A tryptophan on one of the target's helices sat in the midst of this site, with acidic residues close by. The target was an antibiotic biosynthesis monooxygenase from Burkholderiales, and the binder was a nanobody of 124 residues. Every structure and outcome here was computed, and none was measured in an experiment.

The target's sequence was: MQYTVALQDFPEIPADVRQQAERRYGKTLEKALGGADEVGIAYRAWTNAEDSSEDELSADDRTQALRWQKAAMKAQTEGFNGLGEAPEAYFEIKLVR

The starting nanobody was: EVQLVESGGGLVQPGGSLRLSCAASGFTLKVYSWIGWVRRAPGKGEELVARVLPGLGYTSYADSVKGRFTISADISKNTAYLQMNSLRVEDTAVYYCAKFRGRESDIERGVEYWGQGTLVTVSS

Predicted complex (target, then binder):
Amino acid sequence: MQYTVALQDFPEIPADVRQQAERRYGKTLEKALGGADEVGIAYRAWTNAEDSSEDELSADDRTQALRWQKAAMKAQTEGFNGLGEAPEAYFEIKLVR
Amino acid sequence: EVQLVESGGGLVQPGGSLRLSCAASGFTLKVYSWIGWVRRAPGKGEELVARVLPGLGYTSYADSVKGRFTISADISKNTAYLQMNSLRVEDTAVYYCAKFRGRESDIERGVEYWGQGTLVTVSS
Repeated sequence: MQYTVALQDFPEIPADVRQQAERRYGKTLEKALGGADEVGIAYRAWTNAEDSSEDELSADDRTQALRWQKAAMKAQTEGFNGLGEAPEAYFEIKLVR
Repeated sequence: EVQLVESGGGLVQPGGSLRLSCAASGFTLKVYSWIGWVRRAPGKGEELVARVLPGLGYTSYADSVKGRFTISADISKNTAYLQMNSLRVEDTAVYYCAKFRGRESDIERGVEYWGQGTLVTVSS
């Protein structure tokens, strides 16, 4: 499973600075989760967890969603490293084939 | 039975501060739970004031409250908070705690559980 990373709601910065931040985010996720396919699996589980009724989430999805959360917090730290303050900025994942 | 119980509303002068709390029971707030505040002013529709996703620290705010209001959540206490500073007369409204079923932020489509509301009145 493939994915893209886009930095959203950050003030205007040079395109190469933006791309480097997005790459740091994605590389940190892949390192923490064990590869691009594992990133997709964990992210899908996270989005299922966000969108599920309380009792419909499988144990495997819960486990993967928590793996996503830990990796994503680390990836946010690395992705924003060296950038200024932007309290509403975030990295968006989109799953692609 | 699911409940969201708000507290901390009241009468305050312009420029003042209030801290709203929302205690959840009957379900457990999770790191992936979107929770927030919706307000209804007299004669107006509903406005999404703020939301937080505790596990990733994502927040969003209505433009009218940015820089003045701060949302947070304490998962261990099953509680969300709205710190309201520099209050204005136009902030007068009933404030509802809202648990969203997911990322969808549209109030009508996205709210899973509602609180009963707490009145905030800002008046000199």

Residues were numbered sequentially along each chain, with no antibody scheme, which made that tryptophan W46. Against it the nanobody laid V31 and Y32 from CDR1, and L53 and L56 from CDR2. Around that cluster, the binder's W34 and R103 engaged the target's E50, while its Y58 reached the target's Q76 and Y90. From the framework, K66 made a salt bridge with the target's E88. Each trial was built on the current lead and compared with it.

The predicted effect of the first edit, L56N in CDR2, was weaker binding. The leucine had rested against the target's W46, Q69 and M73, and with asparagine the nanobody could not be placed reliably. A small amide was presumably a poor partner for tryptophan and methionine.

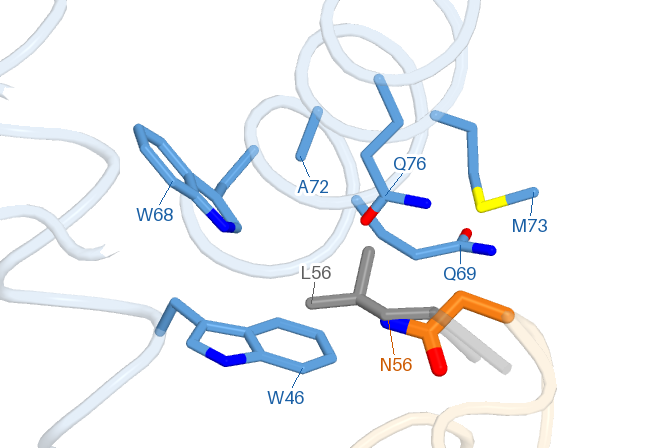
L56N on the earlier pose near target W46, Q69 and M73, with the old side chain gray, the new one orange and the target's residues blue. In every panel, a dashed line is a polar contact in that particular model; a bond that most other predictions lack is treated as absent in the text.

Trial 2 evaluated L53F, also in CDR2, and the variant was predicted to bind more weakly than the current lead. Leucine had touched the target's W46, whereas phenylalanine gave no dependable structure. Both are hydrophobic, so the ring's bulk may have been the trouble.

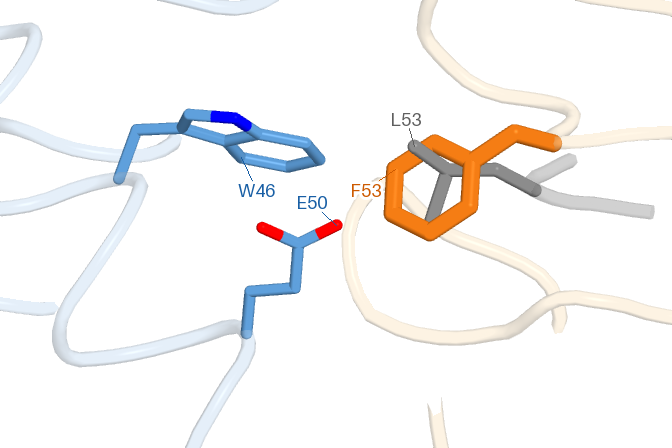
L53F beside target W46 and E50.

By the model's reckoning, R101H in CDR3 made a weaker binder than the current lead. The arginine had only grazed the target's E50, D51 and S52, yet the histidine variant had no clear pose. Losing a positive charge near two acids may have mattered.

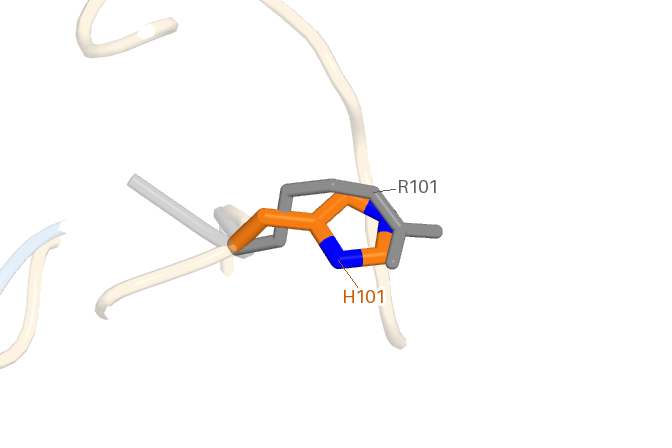
R101H laid onto the earlier pose.

Next came P54I in CDR2, predicted to be tighter than the current lead, and it was carried forward. Neither residue held a steady contact with the target. Elsewhere, though, the binder's Y61 gained a backbone hydrogen bond to target E88, and its R103 a salt bridge with target D51. Proline restricts the backbone, so replacing it perhaps let the loop settle differently.

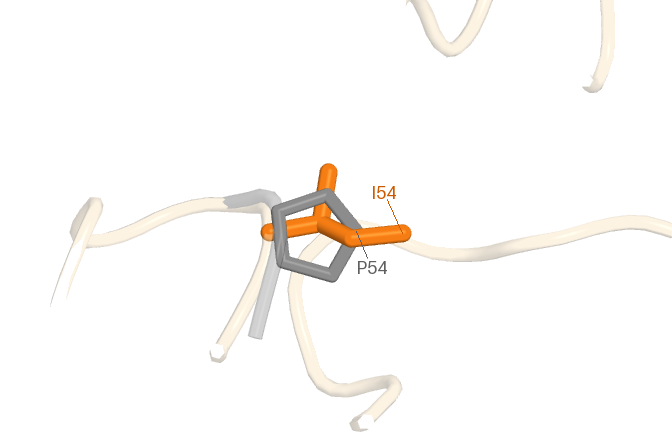
P54I, with no target residue close enough to draw.

Between the current lead and its Y32F variant, the better predicted binder was the lead, by a wide margin. This CDR1 tyrosine had nestled against the target's W46, A49 and L57. Removing just its hydroxyl left the complex uncertain, which those packing contacts did not explain.

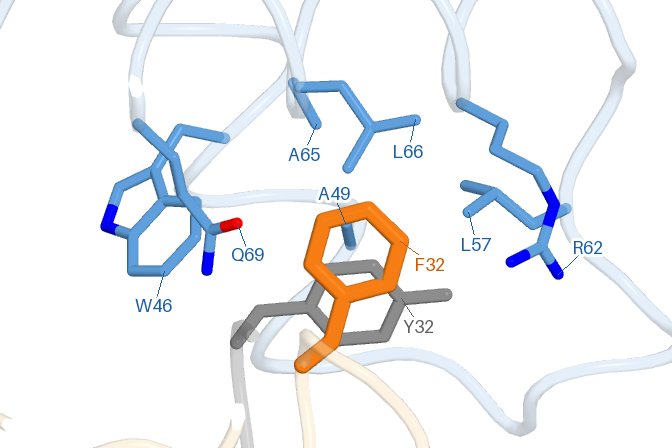
Y32F among target W46, A49 and L57.

The expected effect of Y32I, in trial 6, was much weaker binding. No trustworthy structure emerged. A short, branched side chain probably could not cover the target's W46, A49 and L57 as a ring had.

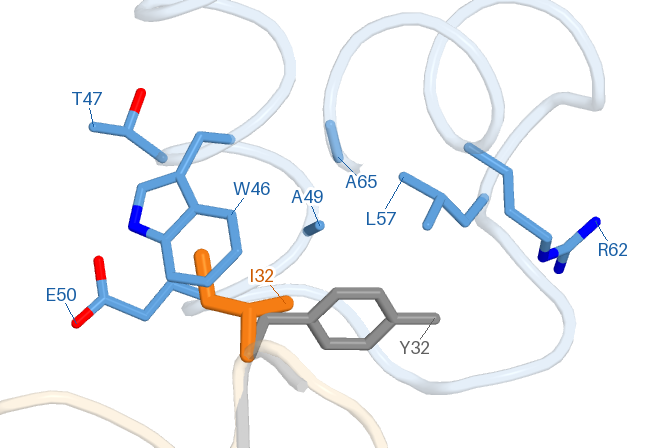
Y32I on the earlier pose, near target W46, A49 and L57.

Trial 7 evaluated G55R in CDR2, and the computed binding was far weaker than the current lead's. Glycine had made a backbone hydrogen bond to the target's Q69, and the arginine variant found no convincing position. With the backbone so close, there may have been little room for a long side chain.

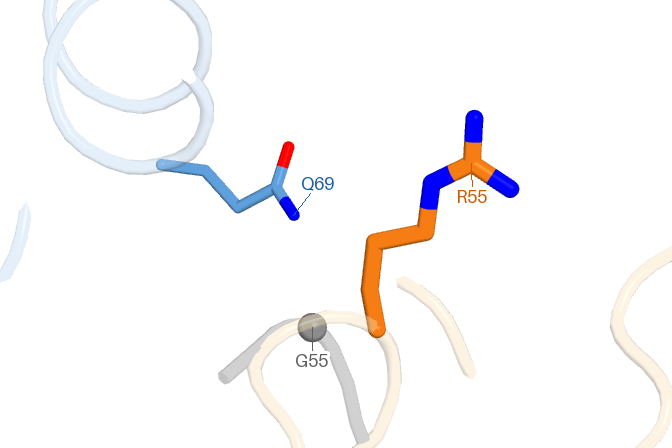
G55R on the earlier pose, beside target Q69.

By the model's reckoning, L56F made a much weaker binder than the current lead. Besides touching the target's W46, Q69 and M73, the leucine by now made a backbone hydrogen bond to its Q76. Phenylalanine left the pose in doubt, suggesting that shape mattered here as well as hydrophobicity.

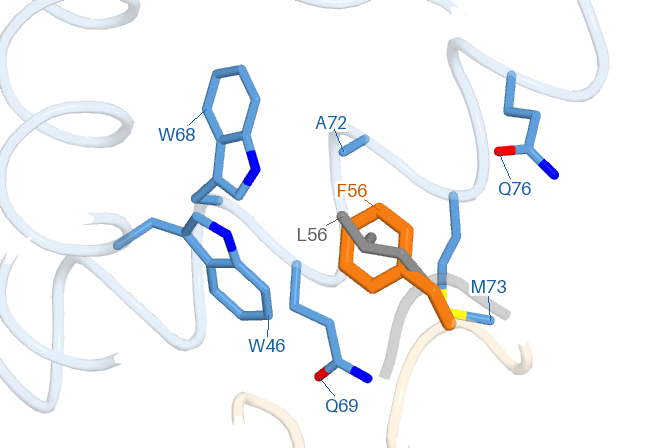
L56F among target W46, Q69, M73 and Q76.

Then came L56H, expected to be far looser than the current lead. Again no reliable contacts replaced the leucine's. An amide and two different rings had now fared worse, so this patch seemed to prefer an aliphatic side chain.

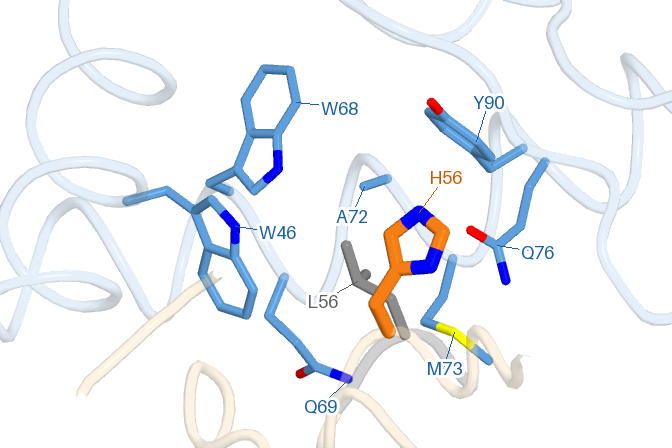
L56H on the earlier pose, near target W46, Q69 and M73.

Between the current lead and a variant carrying both V31I and Y32F, the prediction heavily favored the lead. The binder's V31 had leaned on target W46 and Q69, next to the tyrosine, and the double variant could not be placed with confidence. Y32F had already done badly alone, so the isoleucine's share was unknown.

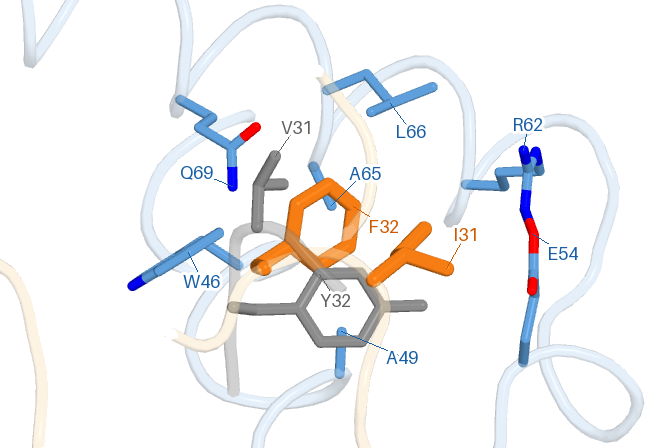
V31I and Y32F near target W46, A49 and Q69.

The predicted effect of L53K, in trial 11, was a large loss of binding. Leucine at this stage touched both W46 and E50 on the target. Lysine might have paired with that glutamate, but no firm pose appeared. Partly burying a charge beside the tryptophan may have cost too much.

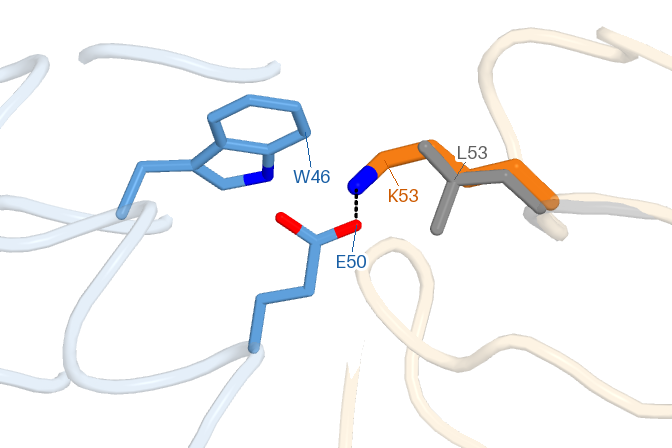
L53K beside target W46 and E50.

Trial 12 evaluated T59W in CDR2 with E112M in CDR3, and predicted binding was weaker than the current lead's. Either residue at 59 merely brushed the target's P87 and E88, and neither at 112 kept a steady contact. However, the binder's L56 lost its backbone hydrogen bond to target Q76, and its R103 lost both packing against target E50 and a backbone hydrogen bond to target D51. Neither edit could be blamed alone.

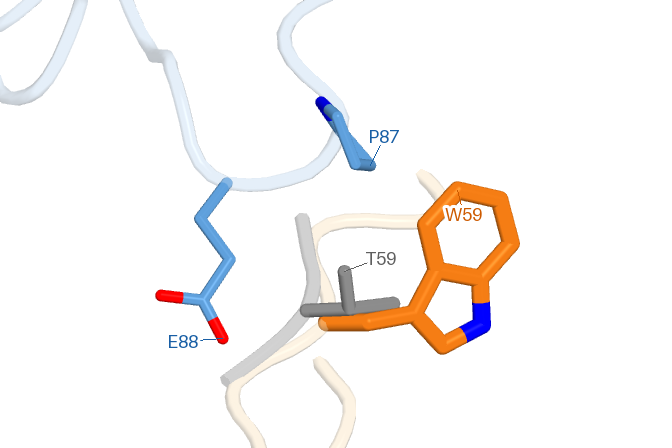
T59W near target P87 and E88.

By the model's reckoning, Y58H in CDR2 made a stronger binder than the current lead, and it was kept alongside P54I. Histidine gave up the tyrosine's hydrogen bond and packing with the target's Q76 but stayed against its Y90. Meanwhile the binder's L56 gained contact with target A72, so the smaller ring may have let the loop sit closer to the helix.

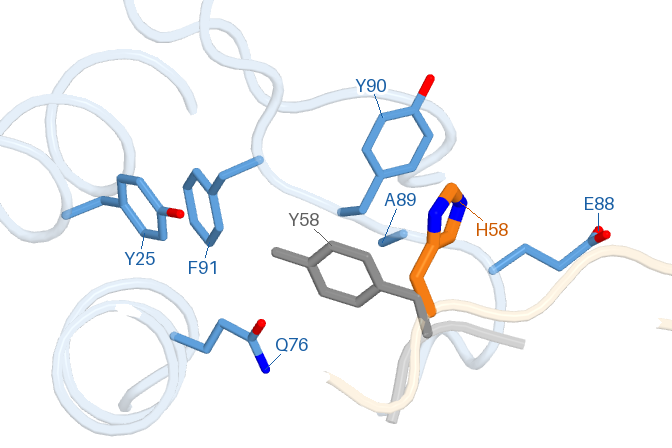
Y58H near target Q76 and Y90.

Next was L53R, expected to be far looser than the current lead. Leucine's contacts with the target's W46 and E50 gave way to an uncertain complex. As with lysine, a long, positively charged side chain seemed unwelcome here.

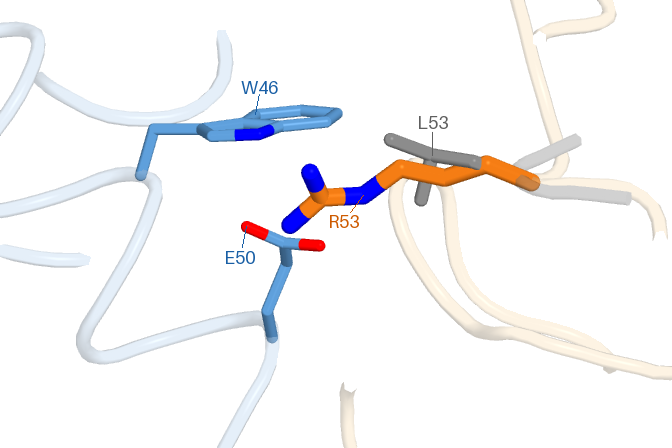
L53R on the earlier pose, beside target W46 and E50.

Of the current lead and its K30S variant, neither was predicted to bind better, so the lysine stayed. At this CDR1 position both side chains only skimmed the target's E54. The binder's Y32 gained contact with target A65 and L66 and lost it with target E50, apparently an even trade.

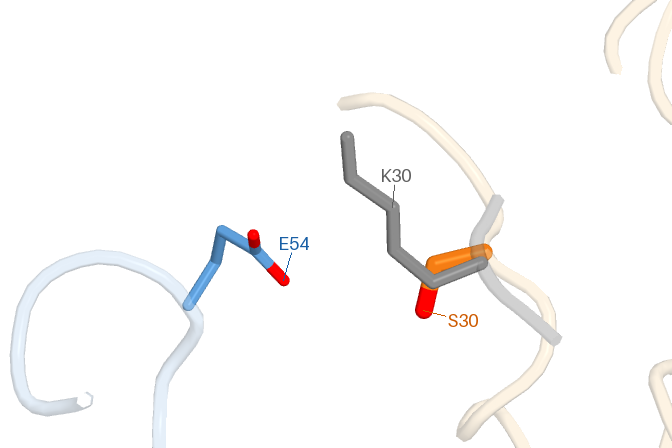
K30S beside target E54.

The computed effect of R103K in CDR3 was much weaker binding. Arginine had lain against the target's T47, E50 and D51, holding D51 by a salt bridge and a backbone hydrogen bond. Lysine kept only the packing on E50, a residue that the binder's Y32 and L53 stopped touching while its W34 gained packing there. The charge was unchanged, so arginine's reach and broad guanidinium group probably made the difference.

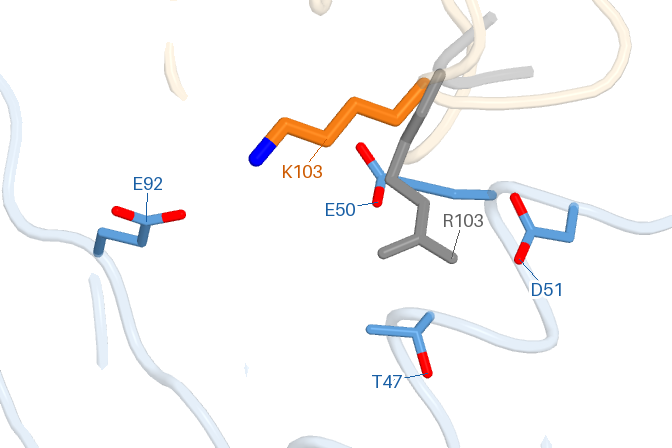
R103K near target T47, E50 and D51.

Trial 17 evaluated Y32F together with L53Q, and this variant was predicted to bind more strongly than the current lead, which it replaced. Phenylalanine kept the target's W46, A49 and L57, gave up contact with E50 and a hydrogen bond to E54, and reached A65 and L66. Glutamine stayed on target W46 but left E50. The binder's V31 also lost touch with target W46, and its L56 with target A72. Y32F had done very badly before, so its value seemed to depend on its surroundings, perhaps Q53 or the earlier H58. Neither new edit could take the credit alone.

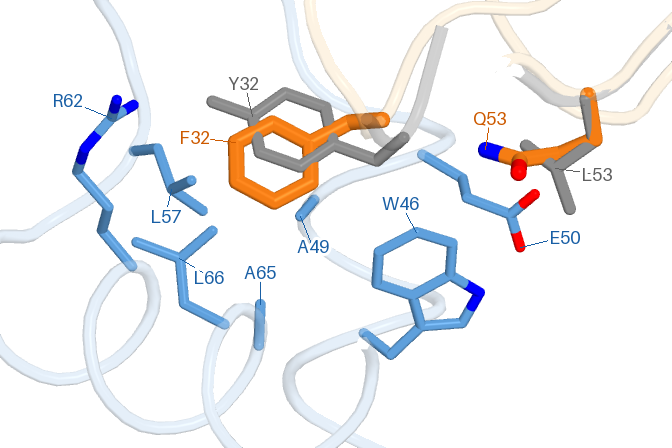
Y32F and L53Q among target W46, A49, L57, A65 and L66.

That variant, carrying Y32F, L53Q, P54I and Y58H, was the best of the series. It ranked far above the start, with a confidently predicted interface.

Its sequence was: EVQLVESGGGLVQPGGSLRLSCAASGFTLKVFSWIGWVRRAPGKGEELVARVQIGLGHTSYADSVKGRFTISADISKNTAYLQMNSLRVEDTAVYYCAKFRGRESDIERGVEYWGQGTLVTVSS

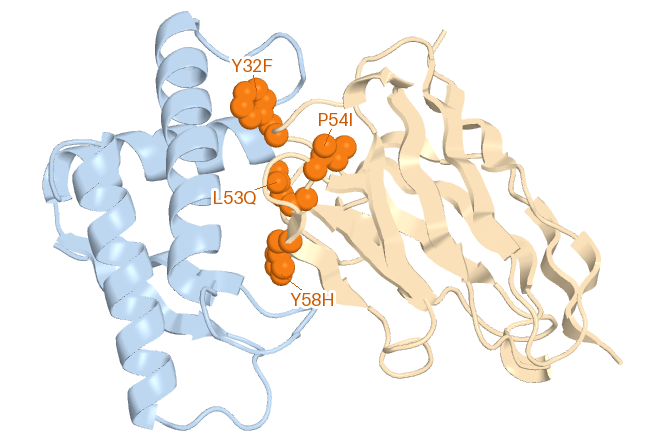
The final complex, with the target pale blue, the binder pale orange and the side chains that differ from the start as orange spheres.

So what did this target want from a binder? Around its W46, the predictions favored closely fitted, uncharged side chains. That meant leucine at binder position 56, glycine at 55 for the approach to target Q69, and an aromatic ring at 32. Tyrosine served there with leucine at 53, while phenylalanine came out ahead only alongside Q53 and H58. At the target's acidic E50 and D51, the predictions favored arginine at 103, accompanied by a hydrogen bond from the binder's W34. They also preferred isoleucine to proline at 54 and histidine at 58 against target Y90, while the binder's unedited Y61 and K66 held target E88.

They went against phenylalanine or a positive charge at 53, arginine at 55, a ring or asparagine at 56, isoleucine at 32, histidine at 101, and even the seemingly mild exchange of arginine for lysine at 103.